# Shaping a minibinder against an OmpR/PhoB-type domain

A tryptophan on a loop is the landmark of this site, with arginines and lysines lining the helices nearby. The target is an OmpR/PhoB-type domain-containing protein from Bacillales, and the binder is a helical miniprotein of 94 residues. All structures and outcomes here are computed, and none has been measured in an assay.

Target sequence: MRRHHSSQSLENKIHIGEITILPESREVIVNNDHSVLLTPKEYDVFFLLAKHPQKAFERSDLLDKVWGYDFEGDARTVDQHIKNIREKLKKSGCTFNPIKTVWGLGYQIQRNSYER

Starting binder: NNEDEELERNEGSPAAKRRRRRLKAEILRITEEVLEIGRRAGLEDSVTVDIMEELHEVMTSLMNPKFTVRQFKNILEMALFELEDIQRKAAALQ

Here is the predicted structure of the unmutated complex.
Amino acid sequence: MRRHHSSQSLENKIHIGEITILPESREVIVNNDHSVLLTPKEYDVFFLLAKHPQKAFERSDLLDKVWGYDFEGDARTVDQHIKNIREKLKKSGCTFNPIKTVWGLGYQIQRNSYER
Amino acid sequence: NNEDEELERNEGSPAAKRRRRRLKAEILRITEEVLEIGRRAGLEDSVTVDIMEELHEVMTSLMNPKFTVRQFKNILEMALFELEDIQRKAAALQ
Repeated sequence: MRRHHSSQSLENKIHIGEITILPESREVIVNNDHSVLLTPKEYDVFFLLAKHPQKAFERSDLLDKVWGYDFEGDARTVDQHIKNIREKLKKSGCTFNPIKTVWGLGYQIQRNSYER
Repeated sequence: NNEDEELERNEGSPAAKRRRRRLKAEILRITEEVLEIGRRAGLEDSVTVDIMEELHEVMTSLMNPKFTVRQFKNILEMALFELEDIQRKAAALQ
């Protein structure tokens, strides 16, 4: 059984431990089975972080990139979305925190919650 | 925002140094309050360890000589968000 390799650019699935992000369908799955229901902005924040796992994003950068430069909301909007993402992933069975707080800057993806 | 932009253009000025010092003091007060609330609420050792790890990261950030007024404001805002969260959790344990 061999799958046709037709999804190369759009099927750049992102794996973060137990989490799989499917960009084509805008889905997040835990343990290959549990779909996580993120709002559009929650998905956009998480996807942006996941695409650049070695980059710590400033709160203002996330706000500008996801909500736009002329959005008049507070960077606390980002903090609330991060909290919601973390809680939804935990409820779906994720056993680690995939988003690290980088104090003074913002947020970054992390792959291994057991790292010292 | 205009005031913070002026300070960021002159981080070496006495005004910027005073602003950074006041921000650090407030951040320390808030993080100590987070720890105290967790302790008073009877959170177990594993939760206390997580809180202590966060405090270590905050303290490391406060010692960074390259951090600007804007970055300390961000730490303060993030710390205030955490304080509100632990206050809510502590109230739920009552």

At the start, the binder's helix 4 lies across the site, while helix 3 reaches the target's W103. Each round makes one substitution in the template, the best design so far, and compares the variant with it. Substitutions always refer to the binder.

## Helices 3 and 4 on the contact face

Problem 1. Is E84Y predicted to improve binding, or is it a liability?

Solution. It is a predicted liability. On helix 4, E84 forms a salt bridge with the target's R76, whereas tyrosine only grazes the target's Q80. The binder's F81 also loses contact with R76, although its E82 gains a salt bridge to the target's K83. A bulky, largely nonpolar ring probably suits this polar edge poorly.

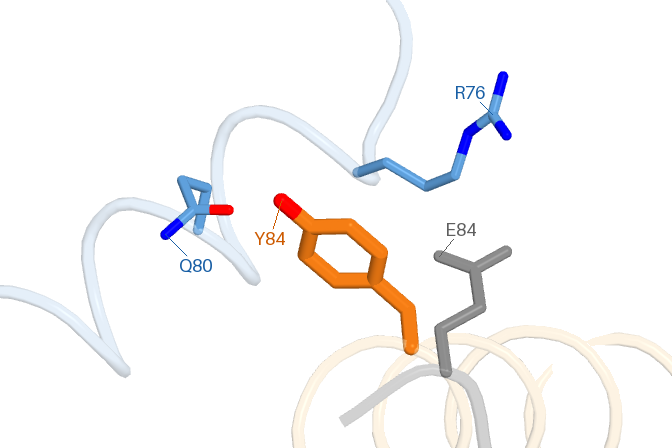
E84Y beside the target's R76 and Q80; in all close-ups the old side chain is gray, the new one orange and the target's residues blue. These views use one predicted model apiece and draw its polar contacts as dashes; only those that persist from model to model count as bonds in the text.

Problem 2. Would E54I be expected to hurt how this binder sticks to the target?

Solution. Yes, it is predicted to hurt badly. E54, on helix 3, only brushes the target's W103, yet with isoleucine the binder finds no reliable placement. So light a contact does not explain so large a loss.

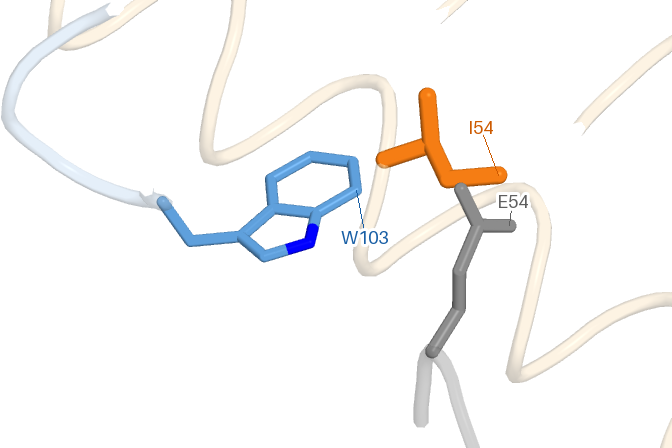
E54I near the target's W103, with the variant overlaid on the template's pose.

Problem 3. Sort E77L by predicted binding: stronger, weaker or unchanged.

Solution. Much weaker. E77, on helix 4, makes a salt bridge with the target's R59, and the leucine variant has no convincing docked arrangement. Leucine cannot accept a hydrogen bond, so it may leave the arginine short of a polar partner.

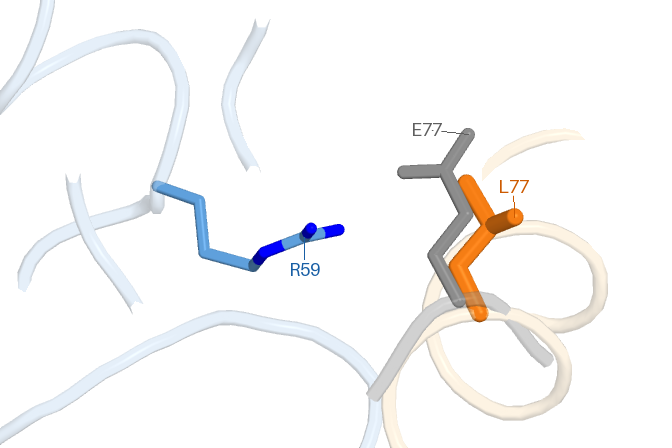
E77L beside the target's R59.

Problem 4. Is F81Y predicted to be an improvement on the template?

Solution. No, it is a long step backward. F81 rests against a target helix, touching R76, D79, Q80 and K83. Tyrosine adds only a hydroxyl, but the complex can no longer be modelled with confidence. The ring may fit too snugly to accommodate that polar tip.

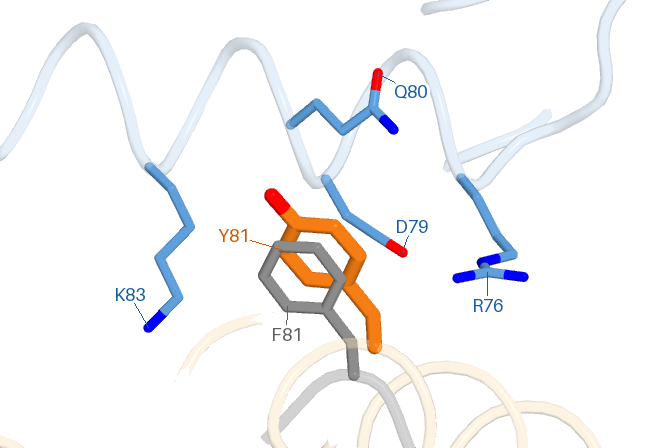
F81Y among the target's R76, D79, Q80 and K83.

Problem 5. Going by the prediction, would you keep M78E or drop it?

Solution. Drop it; predicted binding suffers heavily. M78 reaches from helix 4 to the target's R59, W103, G106 and Y107. With glutamate, no dependable pose emerges. Burying a charge where a flexible, nonpolar chain fits is probably costly, even with an arginine close by.

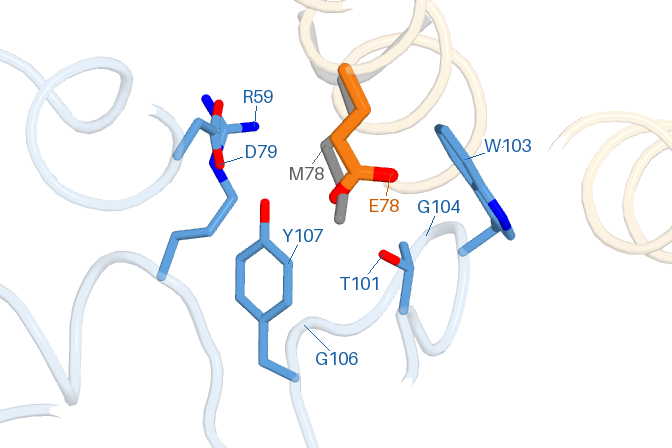
M78E with the target's R59, D79, T101, W103, G104, G106 and Y107.

## Along the length of helix 4

Problem 6. Does R88Q help predicted binding, or is it a liability?

Solution. It helps greatly, and this variant becomes the template. R88 holds a positive charge close to the target's K83, also positive. Neutral glutamine barely reaches that lysine, so relief of repulsion is the likely benefit.

Helix 3 also gains a foothold: the binder's V47 settles against the target's R86 and N97, and its D50 hydrogen-bonds to N97. The binder's M78 gives up contact with the target's Y107.

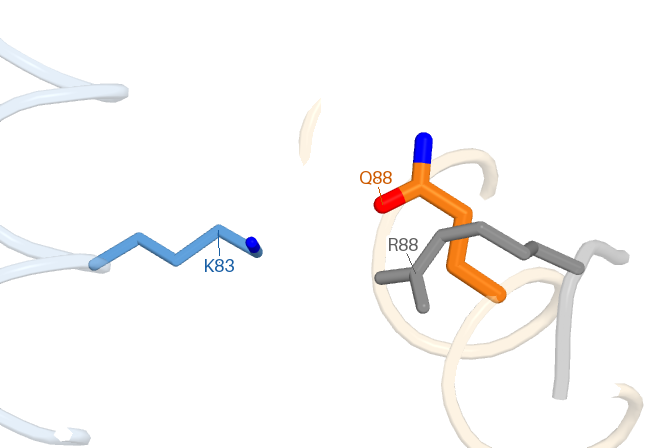
R88Q beside the target's K83.

Problem 7. Would Q71K hurt the binder's modelled hold on the target?

Solution. Yes, it is predicted to hurt. Q71 skims the target's G104, in the tryptophan loop, and lysine presses more closely against it. However, the helix 3 foothold through V47 and D50 disappears. That distant loss may outweigh the local gain.

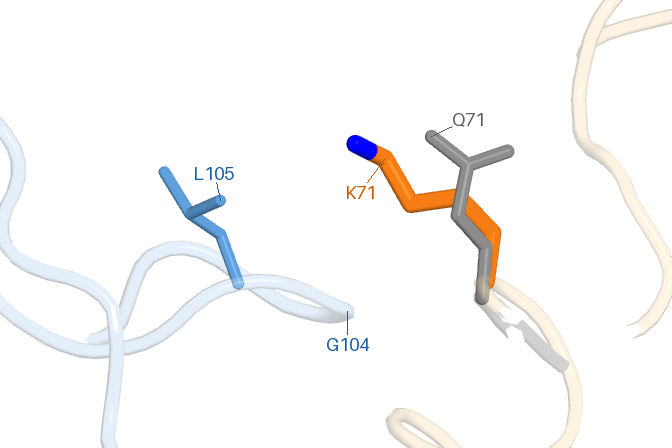
Q71K near the target's G104 and L105.

Problem 8. Where does E84Q belong: predicted stronger binder, weaker binder or no change?

Solution. Essentially no change, so the template keeps E84. Glutamine gives up the salt bridge to the target's R76 and makes no lasting contact, and the binder's F81 also leaves R76. The bridge appears dispensable when a polar residue of similar size takes over.

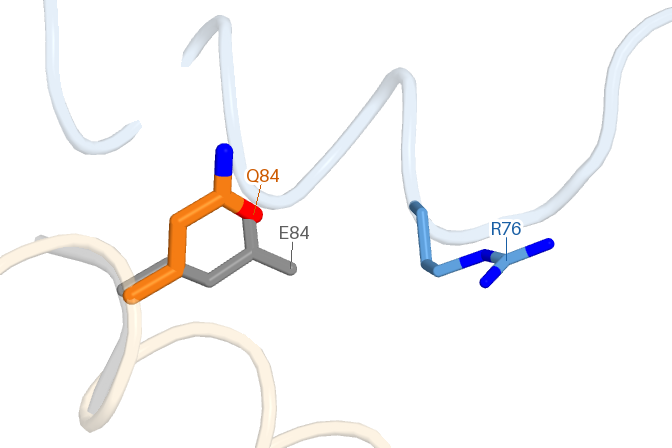
E84Q near the target's R76.

Problem 9. Does the prediction place E77N ahead of the template?

Solution. No, far behind it. Asparagine trades the salt bridge with the target's R59 for a hydrogen bond and leans against the target's R76. The pose shifts, and the helix 3 foothold is lost. A polar link to R59 is evidently not enough on its own.

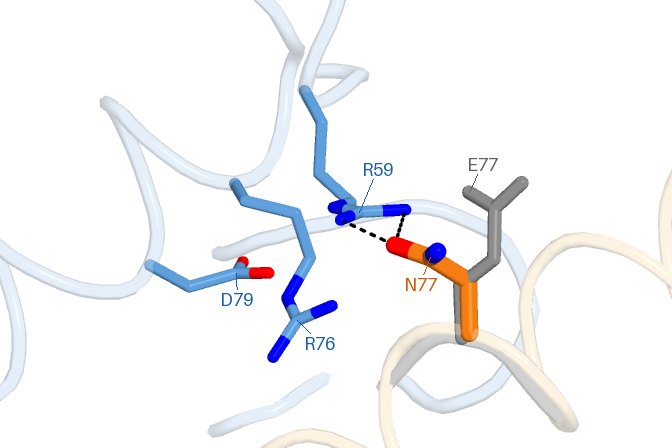
E77N with the target's R59, R76 and D79.

Problem 10. On predicted binding, is E77I one to keep or to drop?

Solution. Drop it; the predicted loss is large. Isoleucine abandons the target's R59 and lies against R76 instead, while the binder's V47 and D50 lose their partners. As with leucine, a hydrocarbon side chain seems a poor match for this spot between arginines.

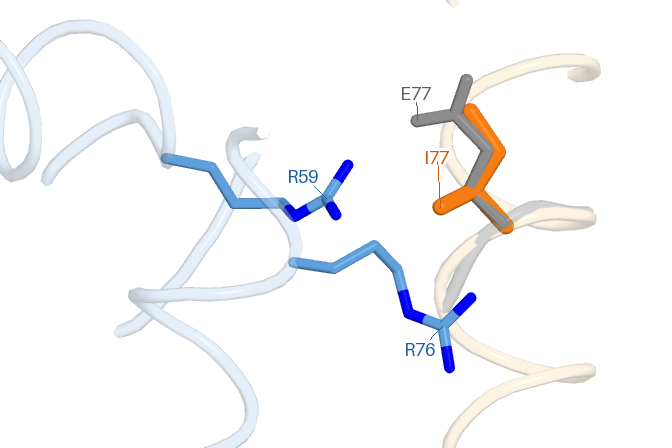
E77I with the target's R59 and R76.

## The tryptophan loop and the neighbouring arginines

Problem 11. Is I75D a predicted gain or a liability?

Solution. A liability. I75, on helix 4, covers the target's W103 and G104. Aspartate still touches W103 and hydrogen-bonds to the G104 backbone. New contacts also join the binder's S61, F67 and M78 to the target's W103, G104 and T101, respectively, but the helix 3 foothold goes. These additions may not repay the cost of putting a charge on a nonpolar surface.

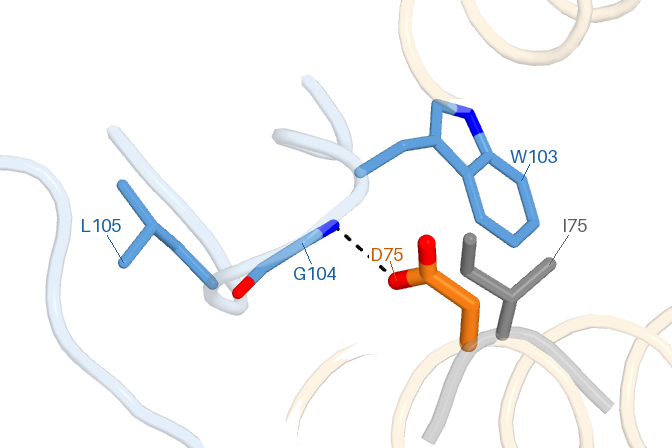
I75D with the target's W103, G104 and L105.

Problem 12. Would E77D be expected to weaken binding?

Solution. Yes, it is predicted to weaken it sharply. The shorter acid bridges to both R59 and R76 of the target, but also comes close to the target's negative D79. The binder's N74 gains a hydrogen bond to the target's L105 backbone, while the helix 3 foothold is lost. Repulsion from D79 may contribute, and an extra salt bridge is clearly no guarantee.

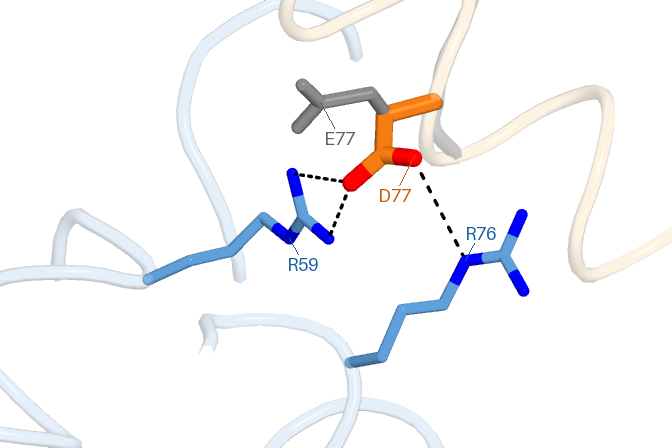
E77D with the target's R59 and R76.

Problem 13. Sort E77S into a bin: stronger, weaker or unchanged predicted binding.

Solution. About unchanged, and E77 stays. Serine replaces the salt bridge with a hydrogen bond to the target's R59, leaving the other contacts intact. Charge is therefore not essential here. Glutamate and serine both engage R59 without settling against R76, unlike asparagine, isoleucine and aspartate, which may be why they are tolerated.

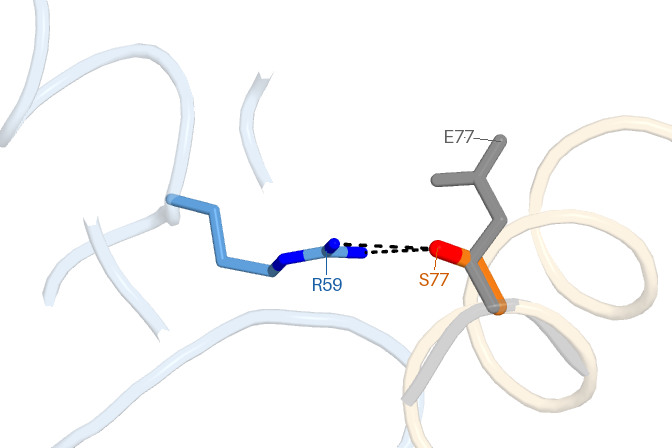
E77S beside the target's R59.

Problem 14. Is the A79V variant predicted to improve on the template?

Solution. No, it is a step backward. The binder's A79, on helix 4, hardly reaches the target's W103. Valine makes fuller contact, and the binder's M78 regains the target's Y107, but the helix 3 foothold slips away. The branched side chain may nudge the helices out of their best alignment.

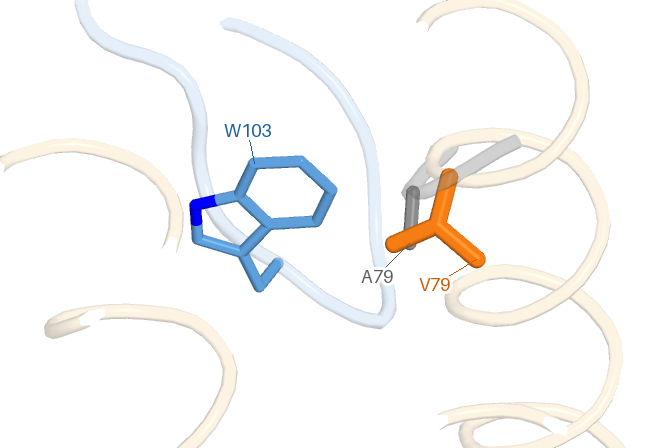
A79V beside the target's W103.

Problem 15. Would the prediction have you keep E84L or drop it?

Solution. Drop it; predicted binding suffers. Leucine loses the salt bridge to the target's R76 and finds no stable partner. The binder's F81 leaves R76, and its I51 leaves the target's W103. Since glutamine is tolerated and tyrosine is not, the trouble is probably hydrophobic bulk more than the missing charge.

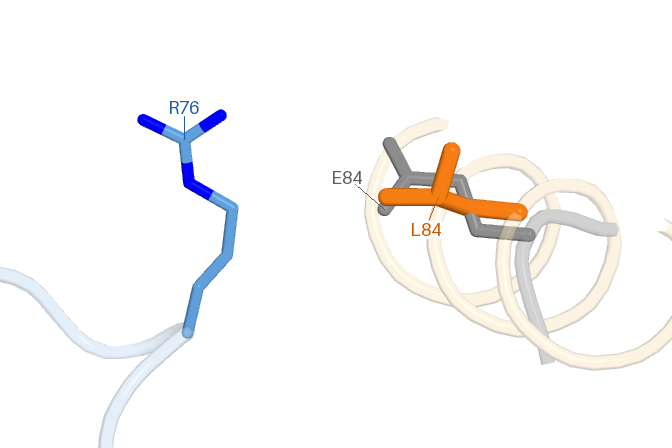
E84L near the target's R76.

Problem 16. Does V58L improve modelled binding, or count against it?

Solution. It improves it, and the template now carries R88Q+V58L. Both valine and leucine lie against the target's W103, but leucine reaches farther and generally suits a helix better.

The helix 3 contacts rearrange. The binder's S46 meets the target's K90, and its V47 meets E87 and K90. V47 and D50 release the target's N97, and D50 also loses a hydrogen bond to the target's Q110. Leucine may seat this helix more favorably.

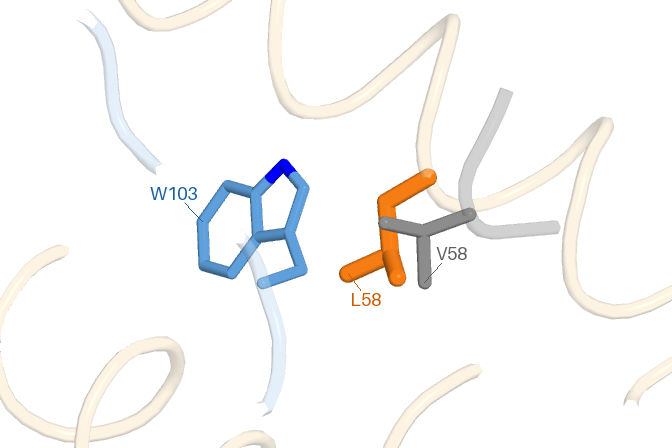
V58L against the target's W103.

## Helix 1 and the flanks of helices 3 and 4

Problem 17. Is R9K expected to hurt binding?

Solution. No, the prediction shows no real effect, and R9 stays. Neither side chain at this helix 1 position makes a persistent contact with the target. The swap also preserves the positive charge.

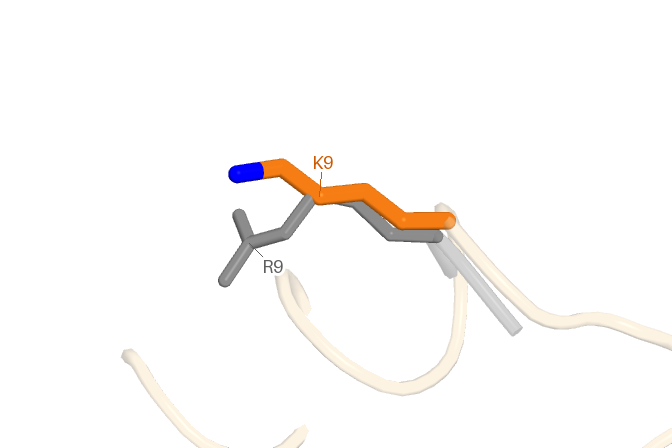
R9K, with no target residue close enough to be drawn.

Problem 18. Is M52L a predicted stronger binder, a weaker one or no different?

Solution. Much the same, so M52 is retained. This helix 3 position has no steady target partner as either methionine or leucine. The binder's N74 loses a hydrogen bond to the target's L105 backbone, apparently at little cost.

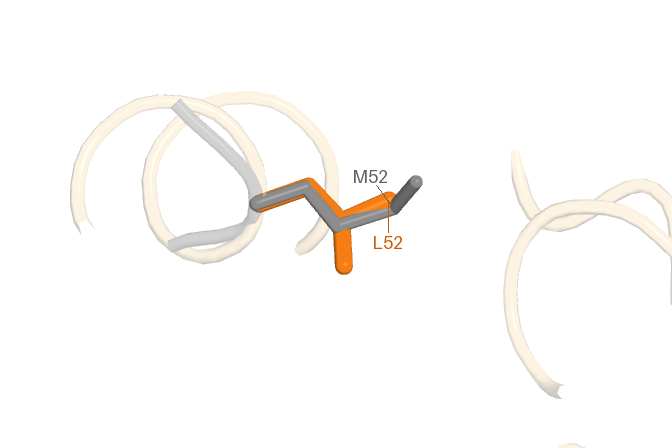
M52L, with no target residue near enough to show.

Problem 19. Does E82S come out ahead of the template in predicted binding?

Solution. No, they are roughly equal, and E82 remains. Although this helix 4 residue touches the target's W103 in the starting design, it has no consistent contact in the current template. Serine makes none either, which probably explains the indifference.

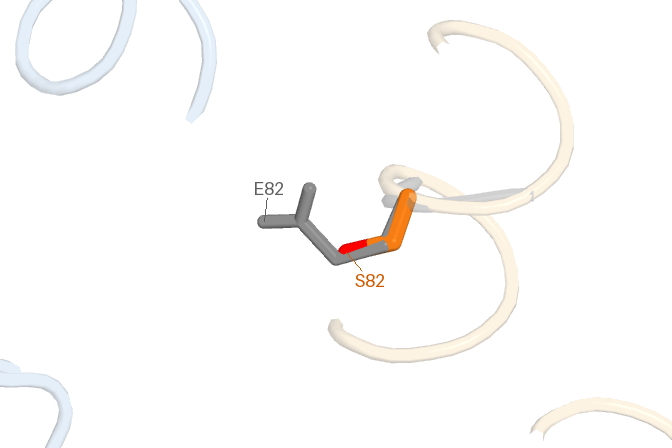
E82S, with no target residue within drawing range.

## The whole interface

The best design is R88Q+V58L, with a confidently modelled interface and far better predicted binding than the start.

Final binder: NNEDEELERNEGSPAAKRRRRRLKAEILRITEEVLEIGRRAGLEDSVTVDIMEELHELMTSLMNPKFTVRQFKNILEMALFELEDIQQKAAALQ

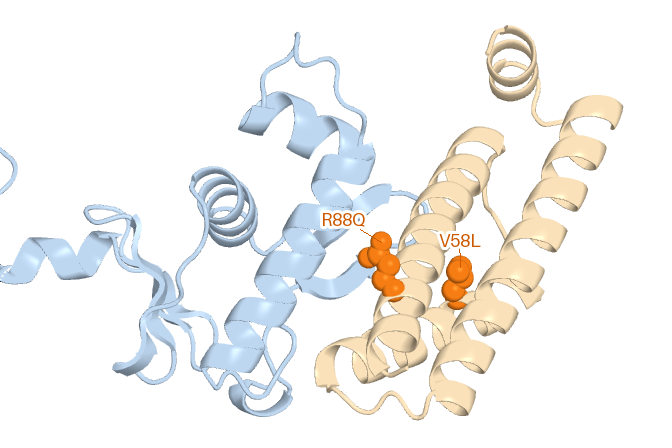
The final complex, with the target pale blue, the binder pale orange and the substituted side chains R88Q+V58L as orange spheres.

The predictions favor a nonpolar cover for the target's W103 loop, supplied by the binder's L55, L58, I75 and M78. Leucine is preferred to valine at binder position 58, while alanine is preferred to valine at 79. Acids at 75 or 78 and lysine at 71 are best avoided. Against the target's R76 to K83 stretch, binder position 81 favors phenylalanine over tyrosine.

Around this core, the predictions favor carefully placed polar groups. Binder position 77 takes glutamate or serine facing the target's R59, but not aspartate, asparagine, leucine or isoleucine. Position 84 takes glutamate or glutamine over leucine or tyrosine. Position 54 favors glutamate over isoleucine; in the final model it forms a salt bridge with the target's R86 and hydrogen-bonds to T101.

Above all, the predictions favor neutral glutamine over arginine at binder position 88, near the target's K83. They also tend to favor keeping the binder's V47 and D50 engaged around the target's R86 and K90, since several variants that add contacts on helix 4 lose the helix 3 foothold and fare worse.